Mutating an antibody against a tetratricopeptide repeat protein

The surface this antibody Fv covers is mostly helical, with some adjoining loops, and mixes hydrophobic side chains with polar and charged ones. It belongs to a tetratricopeptide repeat protein from Cytophagales. Every structure and binding outcome here is a prediction, with no measurement behind it.

Target sequence: MSNLSRIDLLKQFVKDEPDNPFNLYALALEYQNTDVGQAVRYFDQLLAQHPEYLPTYFHAAALQAELEAIEKAQVIYKAGIELATAQNDQHSLRELKNAYQNFLFENDLED

Starting design: VH: QVQLQQSGTELKKPGASVKISCKATGYSIKDDAVEWIKQRPGHGLEWIGEILPYLELENYNENFKGKATFTANTSSNTVYMQLSSLTSEDSAVYYCARLAFLKALDYWGQGTLVTVSA VL: DIVMTQSQKFMSTSVGDRVSVTCKASQNNPFATAWYQEKPGQSPKTLIYSASKRASGVPDRFTGSASGTDFTLTITNVQSEDLAEYFCQQSSGITITFGGGTKLEIK

Backbone model:
């Protein structure tokens, strides 16, 4: 396996451990700065198959906001805040709320 | 408007195979997973597996490994399920459905009845 | 693996009534829980996703709720067109699991 890229290895991990959301998450992160279309597809897959995987929400929403997909970004931020609240994850909740407030300010939105 | 149009009713003998098509309109099959579901009277709904053409992935319920095979033709925006070595237990209605962002299965095909009769 | 149990296979009600369809899951995962309606001669249609959110075009007389691993679809002011089979569903990873279904008859 000497010449496989990190992406090829992660794709194999997704095939080997299809129930592990981390592998899809790692692929989305690998792509987010090099192939935005692929990053969006992996984040969308995470939100569809693993809606309870909290780490997705911050990065997926931020990427959609950068792409000017404002309505989609807002839906993802709000869903992430709901999930962090339900999981009693105060660190993630504060992080998501702060990102969401910055997003609203940058786009002249009110909640 | 998203639609999933399936191929028509199939009547097969035991031991044959069948290939069911599911043509998408209103979206590209490269954008979302397509799930396959089996419905027999008295047995409810049973997930067969999924195909993600853009990710080049197919995932199968363990109970259907070796029974079901998924393929896709992206140029015709169509996914397929082939069922091999048919038995009477394969007599069912088969659905394709789209797995959507934050929604479960938001659009369903109309179903394909497969009857396996000696 | 997820197990979804709908212990009531059949229910009978009248127009204007309130009825609740129940589903017990082996896992407490409301974010990956959905309800479907299958009317006679039609394919399934999504009613509820994320345990309590109504899909587009679903009347507000359909309400989803959750308490731990107990999931409930409540129909108020039942209408004749609500004659259907109702399925719960939960997703965990790639796996999708359905309840056995509850057929609602309307007198």
């Amino acid at each position: 396996m000497s010449n496989l890229s990190r992406i090829d290895l992660l794709k194999q991990f997704v095939k080997d451990e299809p129930d592990n959301p981390f592998n899809l998450y790692a692929l989305a992160l690998e792509y987010q700065n090099t192939d935005v279309g692929q990053a969006v597809r992996y984040f969308d897959q995470l939100l569809a198959q693993h809606p309870e995987y909290l780490p997705t929400y911050f990065h997926a929403a931020a990427l959609q906001a950068e792409l000017e997909a404002i309505e989609k970004a807002q839906v993802i931020y709000k869903a992430g805040i709901e999930l962090a609240t339900a999981q009693n994850d105060q660190h993630s909740l504060r992080e998501l709320k702060n990102a969401y407030q910055n997003f609203l300010f940058e786009n002249d939105l009110e909640d | 408007q998203v639609q999933l149009q399936q191929s028509g009713t199939e009547l097969k003998k035991p031991g044959a195979s069948v290939k069911i098509s599911c043509k998408a309109t209103g979206y590209s099959i490269k954008d979302d997973a397509v799930e396959w579901i089996k419905q027999r009277p008295g047995h409810g709904l049973e997930w067969i597996g999924e195909i993600l053409p853009y990710l080049e992935l197919e995932n199968y319920n363990e109970n259907f490994k070796g029974k079901a095979t998924f393929t896709a033709n992206t140029s015709s925006n169509t996914v397929y399920m082939q069922l091999s070595s048919l038995t009477s237990e394969d007599s069912a209605v088969y659905y394709c459905a789209r797995l959507a962002f934050l929604k479960a299965l938001d659009y369903w095909g109309q179903g394909t009845l497969v009857t396996v009769s000696a | 693996d997820i197990v979804m149990t709908q212990s009531q296979k059949f229910m009978s009600t009248s127009v204007g009534d309130r009825v609740s369809v129940t589903c017990k899951a082996s896992q407490n995962n409301p974010f990956a829980t959905a309800w479907y309606q299958e009317k006679p001669g039609q394919s399934p249609k999504t009613l509820i996703y994320s345990a309590s959110k109504r899909a587009s075009g679903v009347p507000d007389r359909f309400t989803g709720s959750a308490s731990g691993t107990d999931f409930t679809l409540t129909i108020t002011n039942v209408q004749s067109e609500d004659l259907a089979e109702y399925f719960c569903q939960q997703s965990s990873g790639i796996t999708i699991t359905f309840g056995g279904g509850t057929k609602l008859e309307i007198k």

Numbering runs sequentially along each chain. Binder residues are marked heavy-chain or light-chain, and all others belong to the target.

1. Heavy-chain L102V shortens a CDR-H3 leucine that rests on target Leu47. Our model suggests that it severely hinders recognition of the target. No reliable complex emerges, so new contacts are unknown. Valine is also hydrophobic, but may lack the reach needed here.

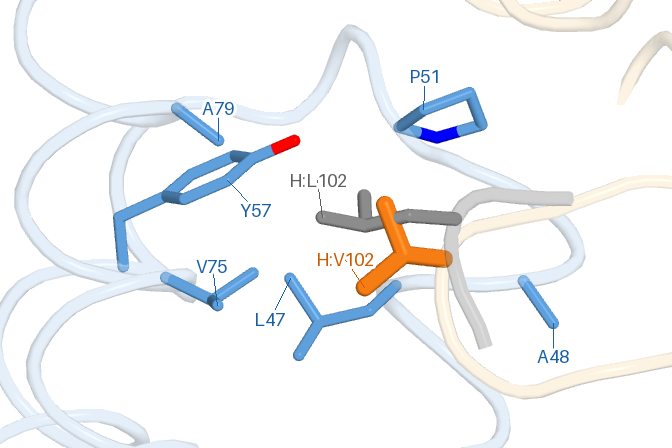
Heavy-chain L102V near target Leu47, Tyr57 and Val75, with the old side chain gray, the new one orange and target residues blue. In every panel, a dashed line is a polar contact in that particular model; the description keeps to bonds found in a majority of the models.

2. Heavy-chain A104G removes a CDR-H3 methyl group that has no lasting target contact. There is reason to expect stronger binding, and the mutation is kept. The glycine makes no steady contact either, but heavy-chain Leu102 gains Tyr57, and heavy-chain Phe101 trades Val75 for Asp44. Glycine's backbone freedom may let the loop settle differently.

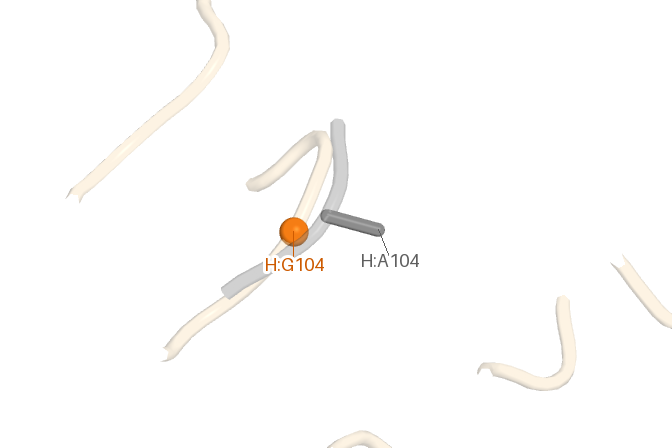
Heavy-chain A104G, with no target residue close enough to draw.

3. Heavy-chain L55N/N59W comes with light-chain F31I. The leucine lies against Tyr42, the asparagine grazes Pro18, and the phenylalanine covers Glu82, Leu83 and Ala86. Following these mutations, predicted binding is weaker. Heavy-chain Asn55 hydrogen-bonds to Gln45, heavy-chain Trp59 meets Pro18, and light-chain Ile31 touches Pro51, Glu52 and Leu83. Heavy-chain Leu102 loses a backbone hydrogen bond to Leu47. The new contacts apparently do not repay those lost.

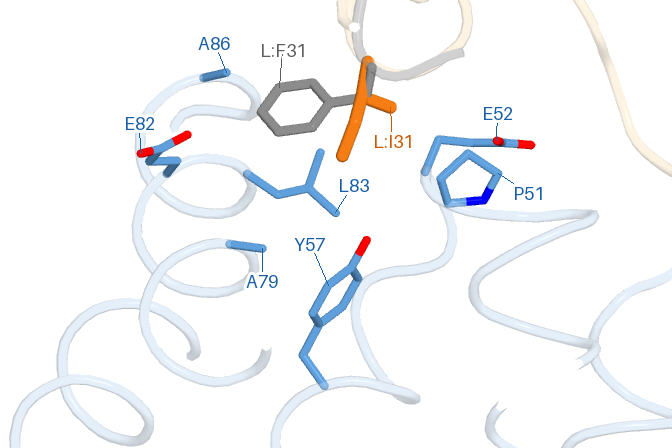
Light-chain F31I near target Pro51, Glu52, Glu82, Leu83 and Ala86.

4. Heavy-chain F101Q joins light-chain F31N/I94Y. The heavy-chain ring contacts Asp44, Leu47 and Lys72, and the light-chain ring Glu82, Leu83 and Ala86. The isoleucine rests on Pro18 and hydrogen-bonds to Asp19 through its backbone. This mutant is predicted to fall far below the best design so far. It has no dependable docked structure. Swapping both rings for amides may remove too much nonpolar surface, though no mutation is isolated.

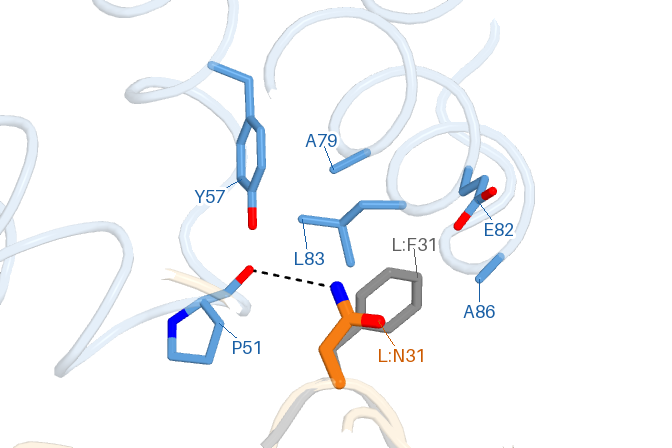
Light-chain F31N near target Glu82, Leu83 and Ala86.

5. Heavy-chain A33V/L55I/L102E replaces an alanine brushing Gln45, a leucine on Tyr42, and the leucine against Leu47 and Tyr57. Our model suggests that recognition suffers greatly. The binder cannot be placed with confidence. A carboxylate should suit the hydrophobic surroundings of Leu47 poorly, but the other mutations may contribute.

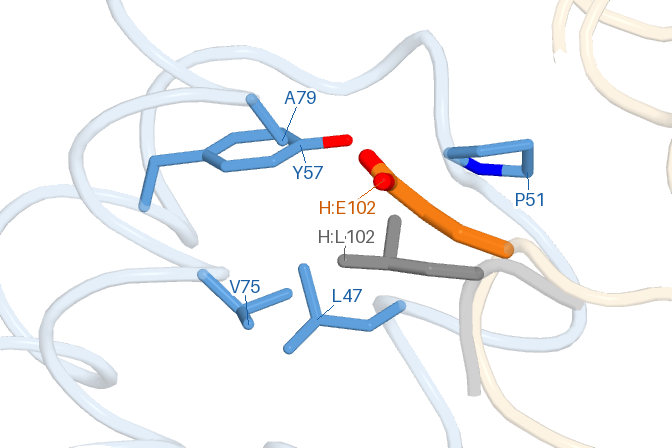
Heavy-chain L102E, laid onto the earlier design's pose, near target Leu47, Tyr57 and Val75.

6. Heavy-chain L99R replaces a CDR-H3 leucine touching Ala48. We can expect it to strengthen binding, and it is carried forward with heavy-chain A104G. The arginine lies along Gln49, light-chain Gly93 gains a backbone-to-backbone hydrogen bond with Gln49, and heavy-chain Leu55 reaches Gln45. A long side chain with a polar tip plausibly suits this glutamine's surroundings.

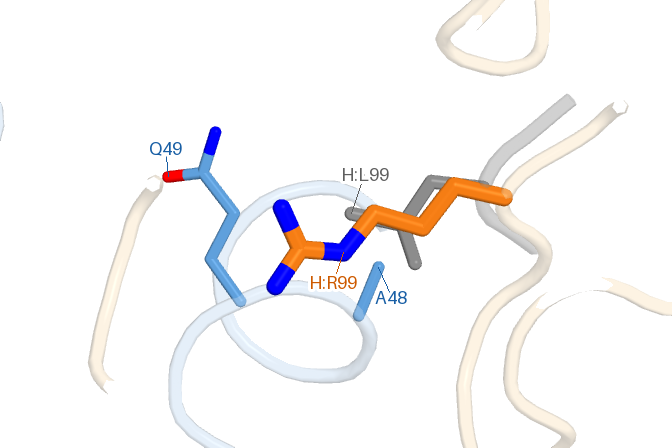
Heavy-chain L99R beside target Ala48 and Gln49.

7. Heavy-chain Y54F takes the hydroxyl from a CDR-H2 ring lying against Arg41. Following this mutation, the binder is predicted to bind about as strongly as before, and the tyrosine stays. Phenylalanine keeps the Arg41 contact, suggesting that the hydroxyl adds little.

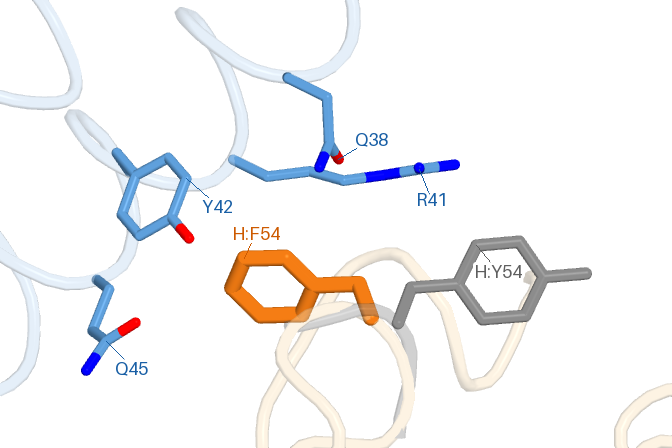
Heavy-chain Y54F near target Gln38, Arg41, Tyr42 and Gln45.

8. Heavy-chain E50L/R99S/F101I changes a glutamate hydrogen-bonded to Gln49, the arginine alongside Gln49, and the ring on Asp44, Leu47, Lys72 and Ile76. The mutant is predicted to underperform the best design so far. Heavy-chain Ser99 and Glu35 now hydrogen-bond to Gln49, but the new leucine only skims it, and light-chain Gly93 loses its bond. The isoleucine retains just Asp44 and Leu47. Any of these losses could matter.

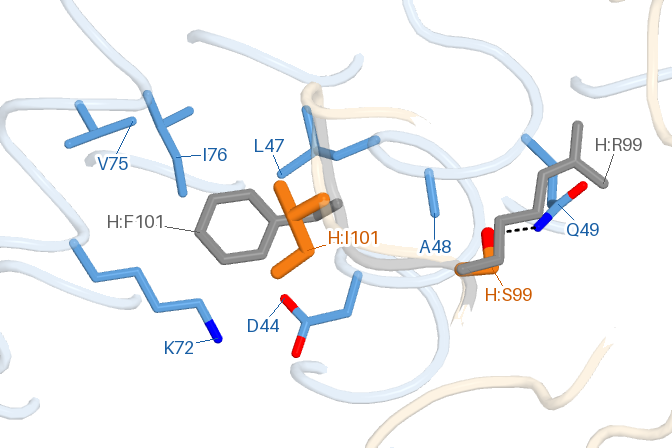
Heavy-chain F101I/R99S near target Asp44, Leu47, Gln49, Lys72 and Ile76.

9. Heavy-chain D31Y replaces the CDR-H1 aspartate that forms a salt bridge with Arg41. Our model suggests that it hinders recognition. Tyrosine lies against Arg41 and hydrogen-bonds to it, while heavy-chain Lys30 loses its backbone bond to that arginine and heavy-chain Leu55 leaves Gln45. A neutral ring seems a poor substitute for charge pairing.

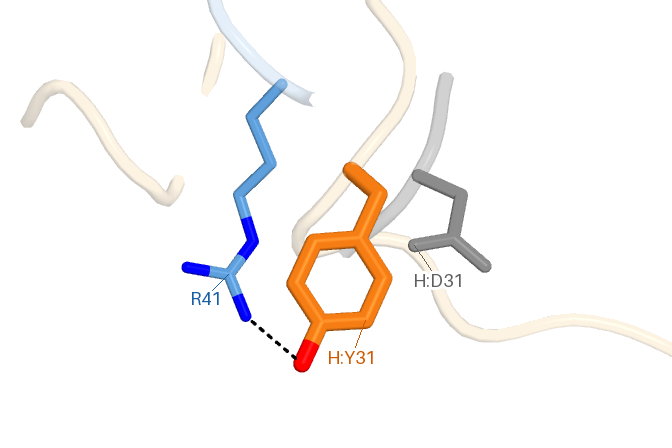
Heavy-chain D31Y beside target Arg41.

10. Light-chain G93V adds a branched side chain where the CDR-L3 backbone bonds to Gln49. There is reason to expect much weaker binding. No credible binding arrangement is found. Valine may crowd this close approach or resist a backbone shape that glycine allows.

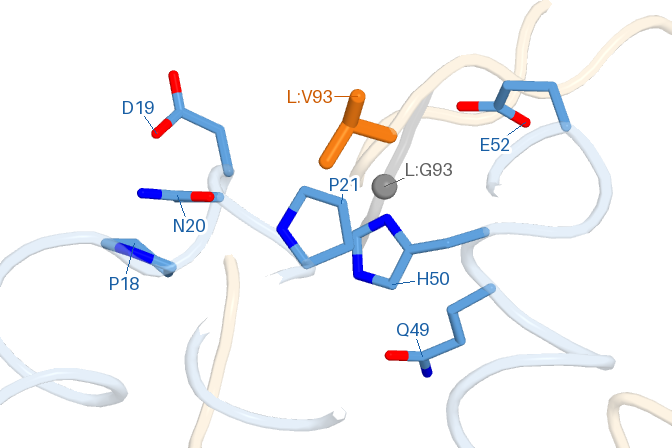
Light-chain G93V near target Asp19, Gln49 and His50.

11. Heavy-chain F101R puts a positive charge in place of the ring on Asp44, Leu47, Lys72 and Ile76. Following the mutation, modelled binding is weaker. Arginine forms a salt bridge with Asp44 and touches Leu47 and Ala48, but loses Ile76 and sits near the positive Lys72. Repulsion and lost hydrophobic contact probably outweigh the bridge.

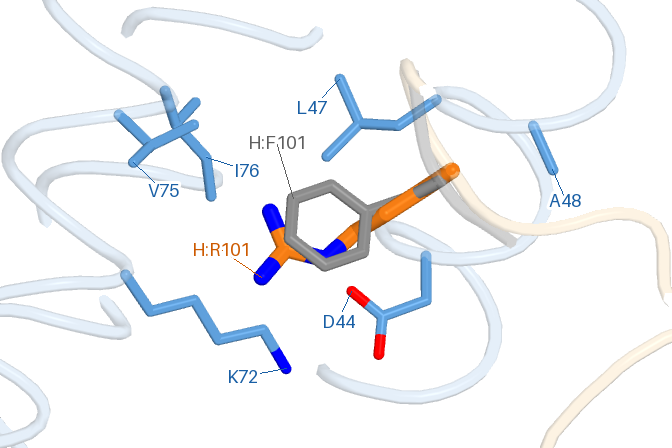
Heavy-chain F101R near target Asp44, Leu47, Lys72 and Ile76.

12. Heavy-chain F101S trades that same ring for a small polar group. The prediction places this mutant below the best design so far. The binder shifts, and the serine hydrogen-bonds to Asp35 and the backbone of Gly37. The ring may therefore help hold the binder in place.

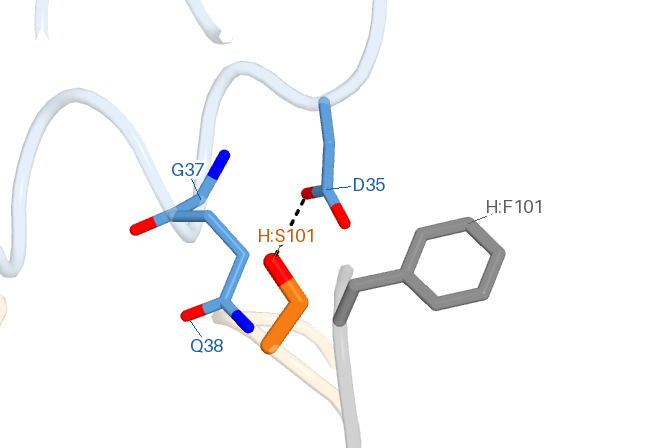
Heavy-chain F101S near target Asp35, Gly37 and Gln38, with the old binder laid onto the new pose.

13. Heavy-chain L55Y/F101D accompanies light-chain I94N. The leucine touches Arg41, Tyr42 and Gln45, the ring spans Asp44, Leu47, Lys72 and Ile76, and the isoleucine rests on Pro18. Our model suggests that recognition is badly impaired. The tyrosine adds a hydrogen bond to Gln45 but leaves Arg41, and the asparagine keeps the backbone bond to Asp19 but loses Pro18. Heavy-chain Asp101 pairs with Lys72 while approaching Asp44, mirroring arginine's problem. Either charge seems to meet a repelling neighbor, although the blame here may be shared.

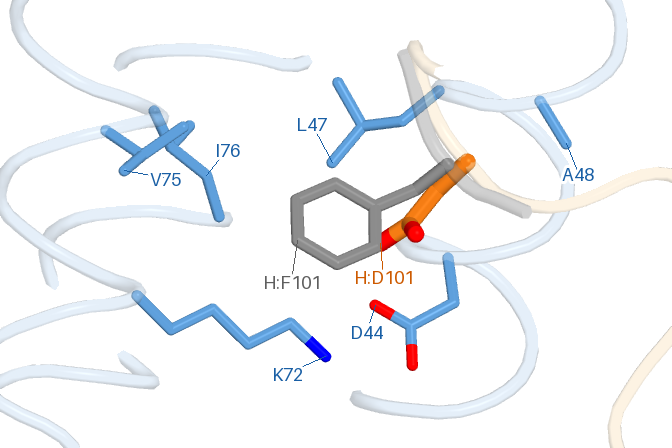
Heavy-chain F101D near target Asp44, Leu47 and Lys72.

14. Heavy-chain A33S/L52V/Y54F alters an alanine with no steady contact, a leucine on Gln45 and the tyrosine on Arg41. There is reason to expect tighter binding, and all three are kept. The serine and valine only brush Gln45, with the valine also grazing Gln49. The phenylalanine now spreads across Arg41, Tyr42 and Gln45, and heavy-chain Leu55 leaves Gln45. Heavy-chain Y54F alone made little predicted difference, so the smaller valine may give the ring room, but no single mutation can be credited.

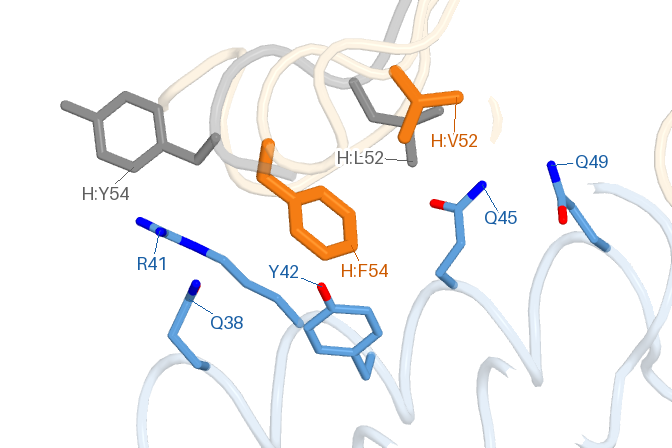
Heavy-chain Y54F/L52V near target Arg41, Tyr42, Gln45 and Gln49.

15. Heavy-chain D31N/F54W and light-chain G93E change the aspartate paired with Arg41, the ring on Arg41, Tyr42 and Gln45, and the glycine bonded to Gln49. Following these mutations, predicted binding is far weaker. The complex is too uncertain to read contacts from. Lost charge pairing and added bulk are both plausible causes.

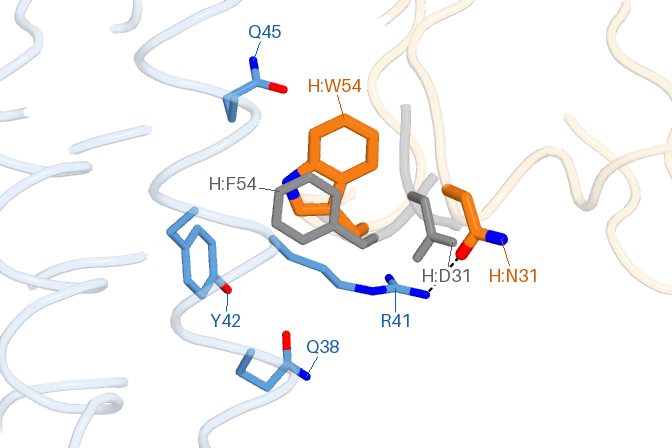
Heavy-chain F54W/D31N near target Arg41, Tyr42 and Gln45.

16. Light-chain G93Q gives the glycine bonded to Gln49 a flexible polar side chain. This mutant is predicted to trail the best design so far. The backbone bond disappears and the glutamine scarcely reaches Gln49. Light-chain Ile94 gains Gln49 and His50, while light-chain Phe31 loses Glu82 and Ala86. As with valine, a side chain seems to obstruct the close approach.

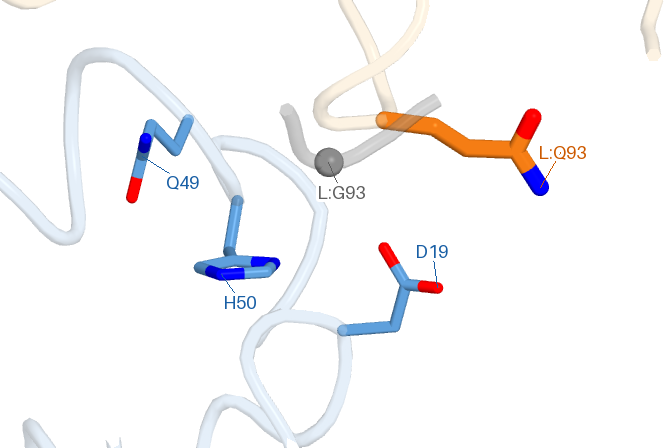
Light-chain G93Q near target Asp19, Gln49 and His50.

17. Heavy-chain L102S replaces the leucine that contacts Leu47 and Tyr57 and bonds backbone to backbone with Leu47. Our model suggests that it greatly hinders recognition. Serine keeps only a glancing contact with Leu47. Heavy-chain Phe101 also loses Asp44 and Lys72, and heavy-chain Leu57 loses Lys15. Read with the valine and glutamate mutants, this suggests that both reach and hydrophobicity matter.

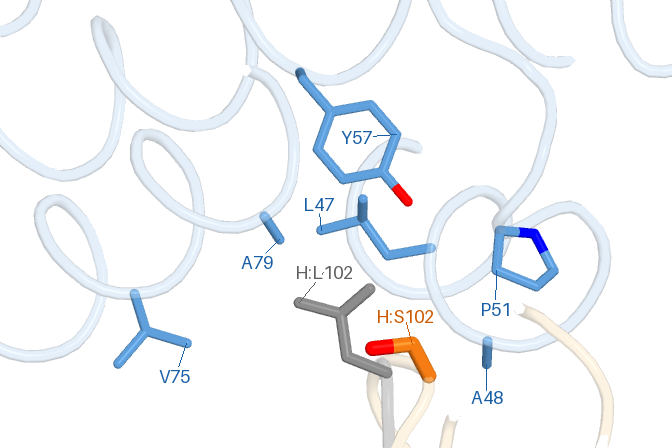
Heavy-chain L102S near target Leu47, Tyr57 and Val75.

The best design overall is mutant 14, carrying heavy-chain A33S/L52V/Y54F/L99R/A104G. It is predicted to bind far better than the starting design, with a confidently modelled interface.

Final design: VH: QVQLQQSGTELKKPGASVKISCKATGYSIKDDSVEWIKQRPGHGLEWIGEIVPFLELENYNENFKGKATFTANTSSNTVYMQLSSLTSEDSAVYYCARRAFLKGLDYWGQGTLVTVSA VL: DIVMTQSQKFMSTSVGDRVSVTCKASQNNPFATAWYQEKPGQSPKTLIYSASKRASGVPDRFTGSASGTDFTLTITNVQSEDLAEYFCQQSSGITITFGGGTKLEIK

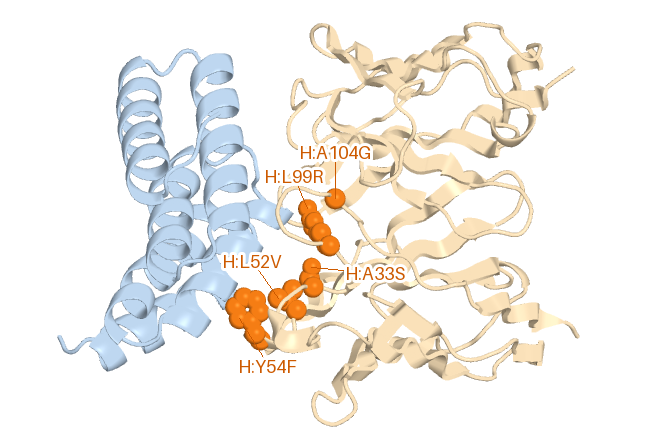
The whole final complex, with the target pale blue, the binder pale orange and side chains that differ from the start as orange spheres.

The predictions favor a hydrophobic CDR-H3 anchor around target Leu47: leucine at heavy-chain 102, reaching Tyr57, and phenylalanine at heavy-chain 101, between Asp44 and Lys72. Nearby, glycine is preferred to alanine at heavy-chain 104. Gln49 is best served by arginine at heavy-chain 99 and glycine at light-chain 93, alongside heavy-chain Glu50. Arg41 favors an acidic partner at heavy-chain 31, with an aromatic ring at heavy-chain 54 next to the smaller Val52 and Ser33 of that chain. Light-chain Phe31 and Ile94 supply nonpolar contacts to Leu83 and Pro18, though neither is tested alone.

The predictions argue against shortening heavy-chain Leu102, putting a charged or small polar group at heavy-chain 101, adding a side chain at light-chain 93, and giving up the salt bridge to Arg41.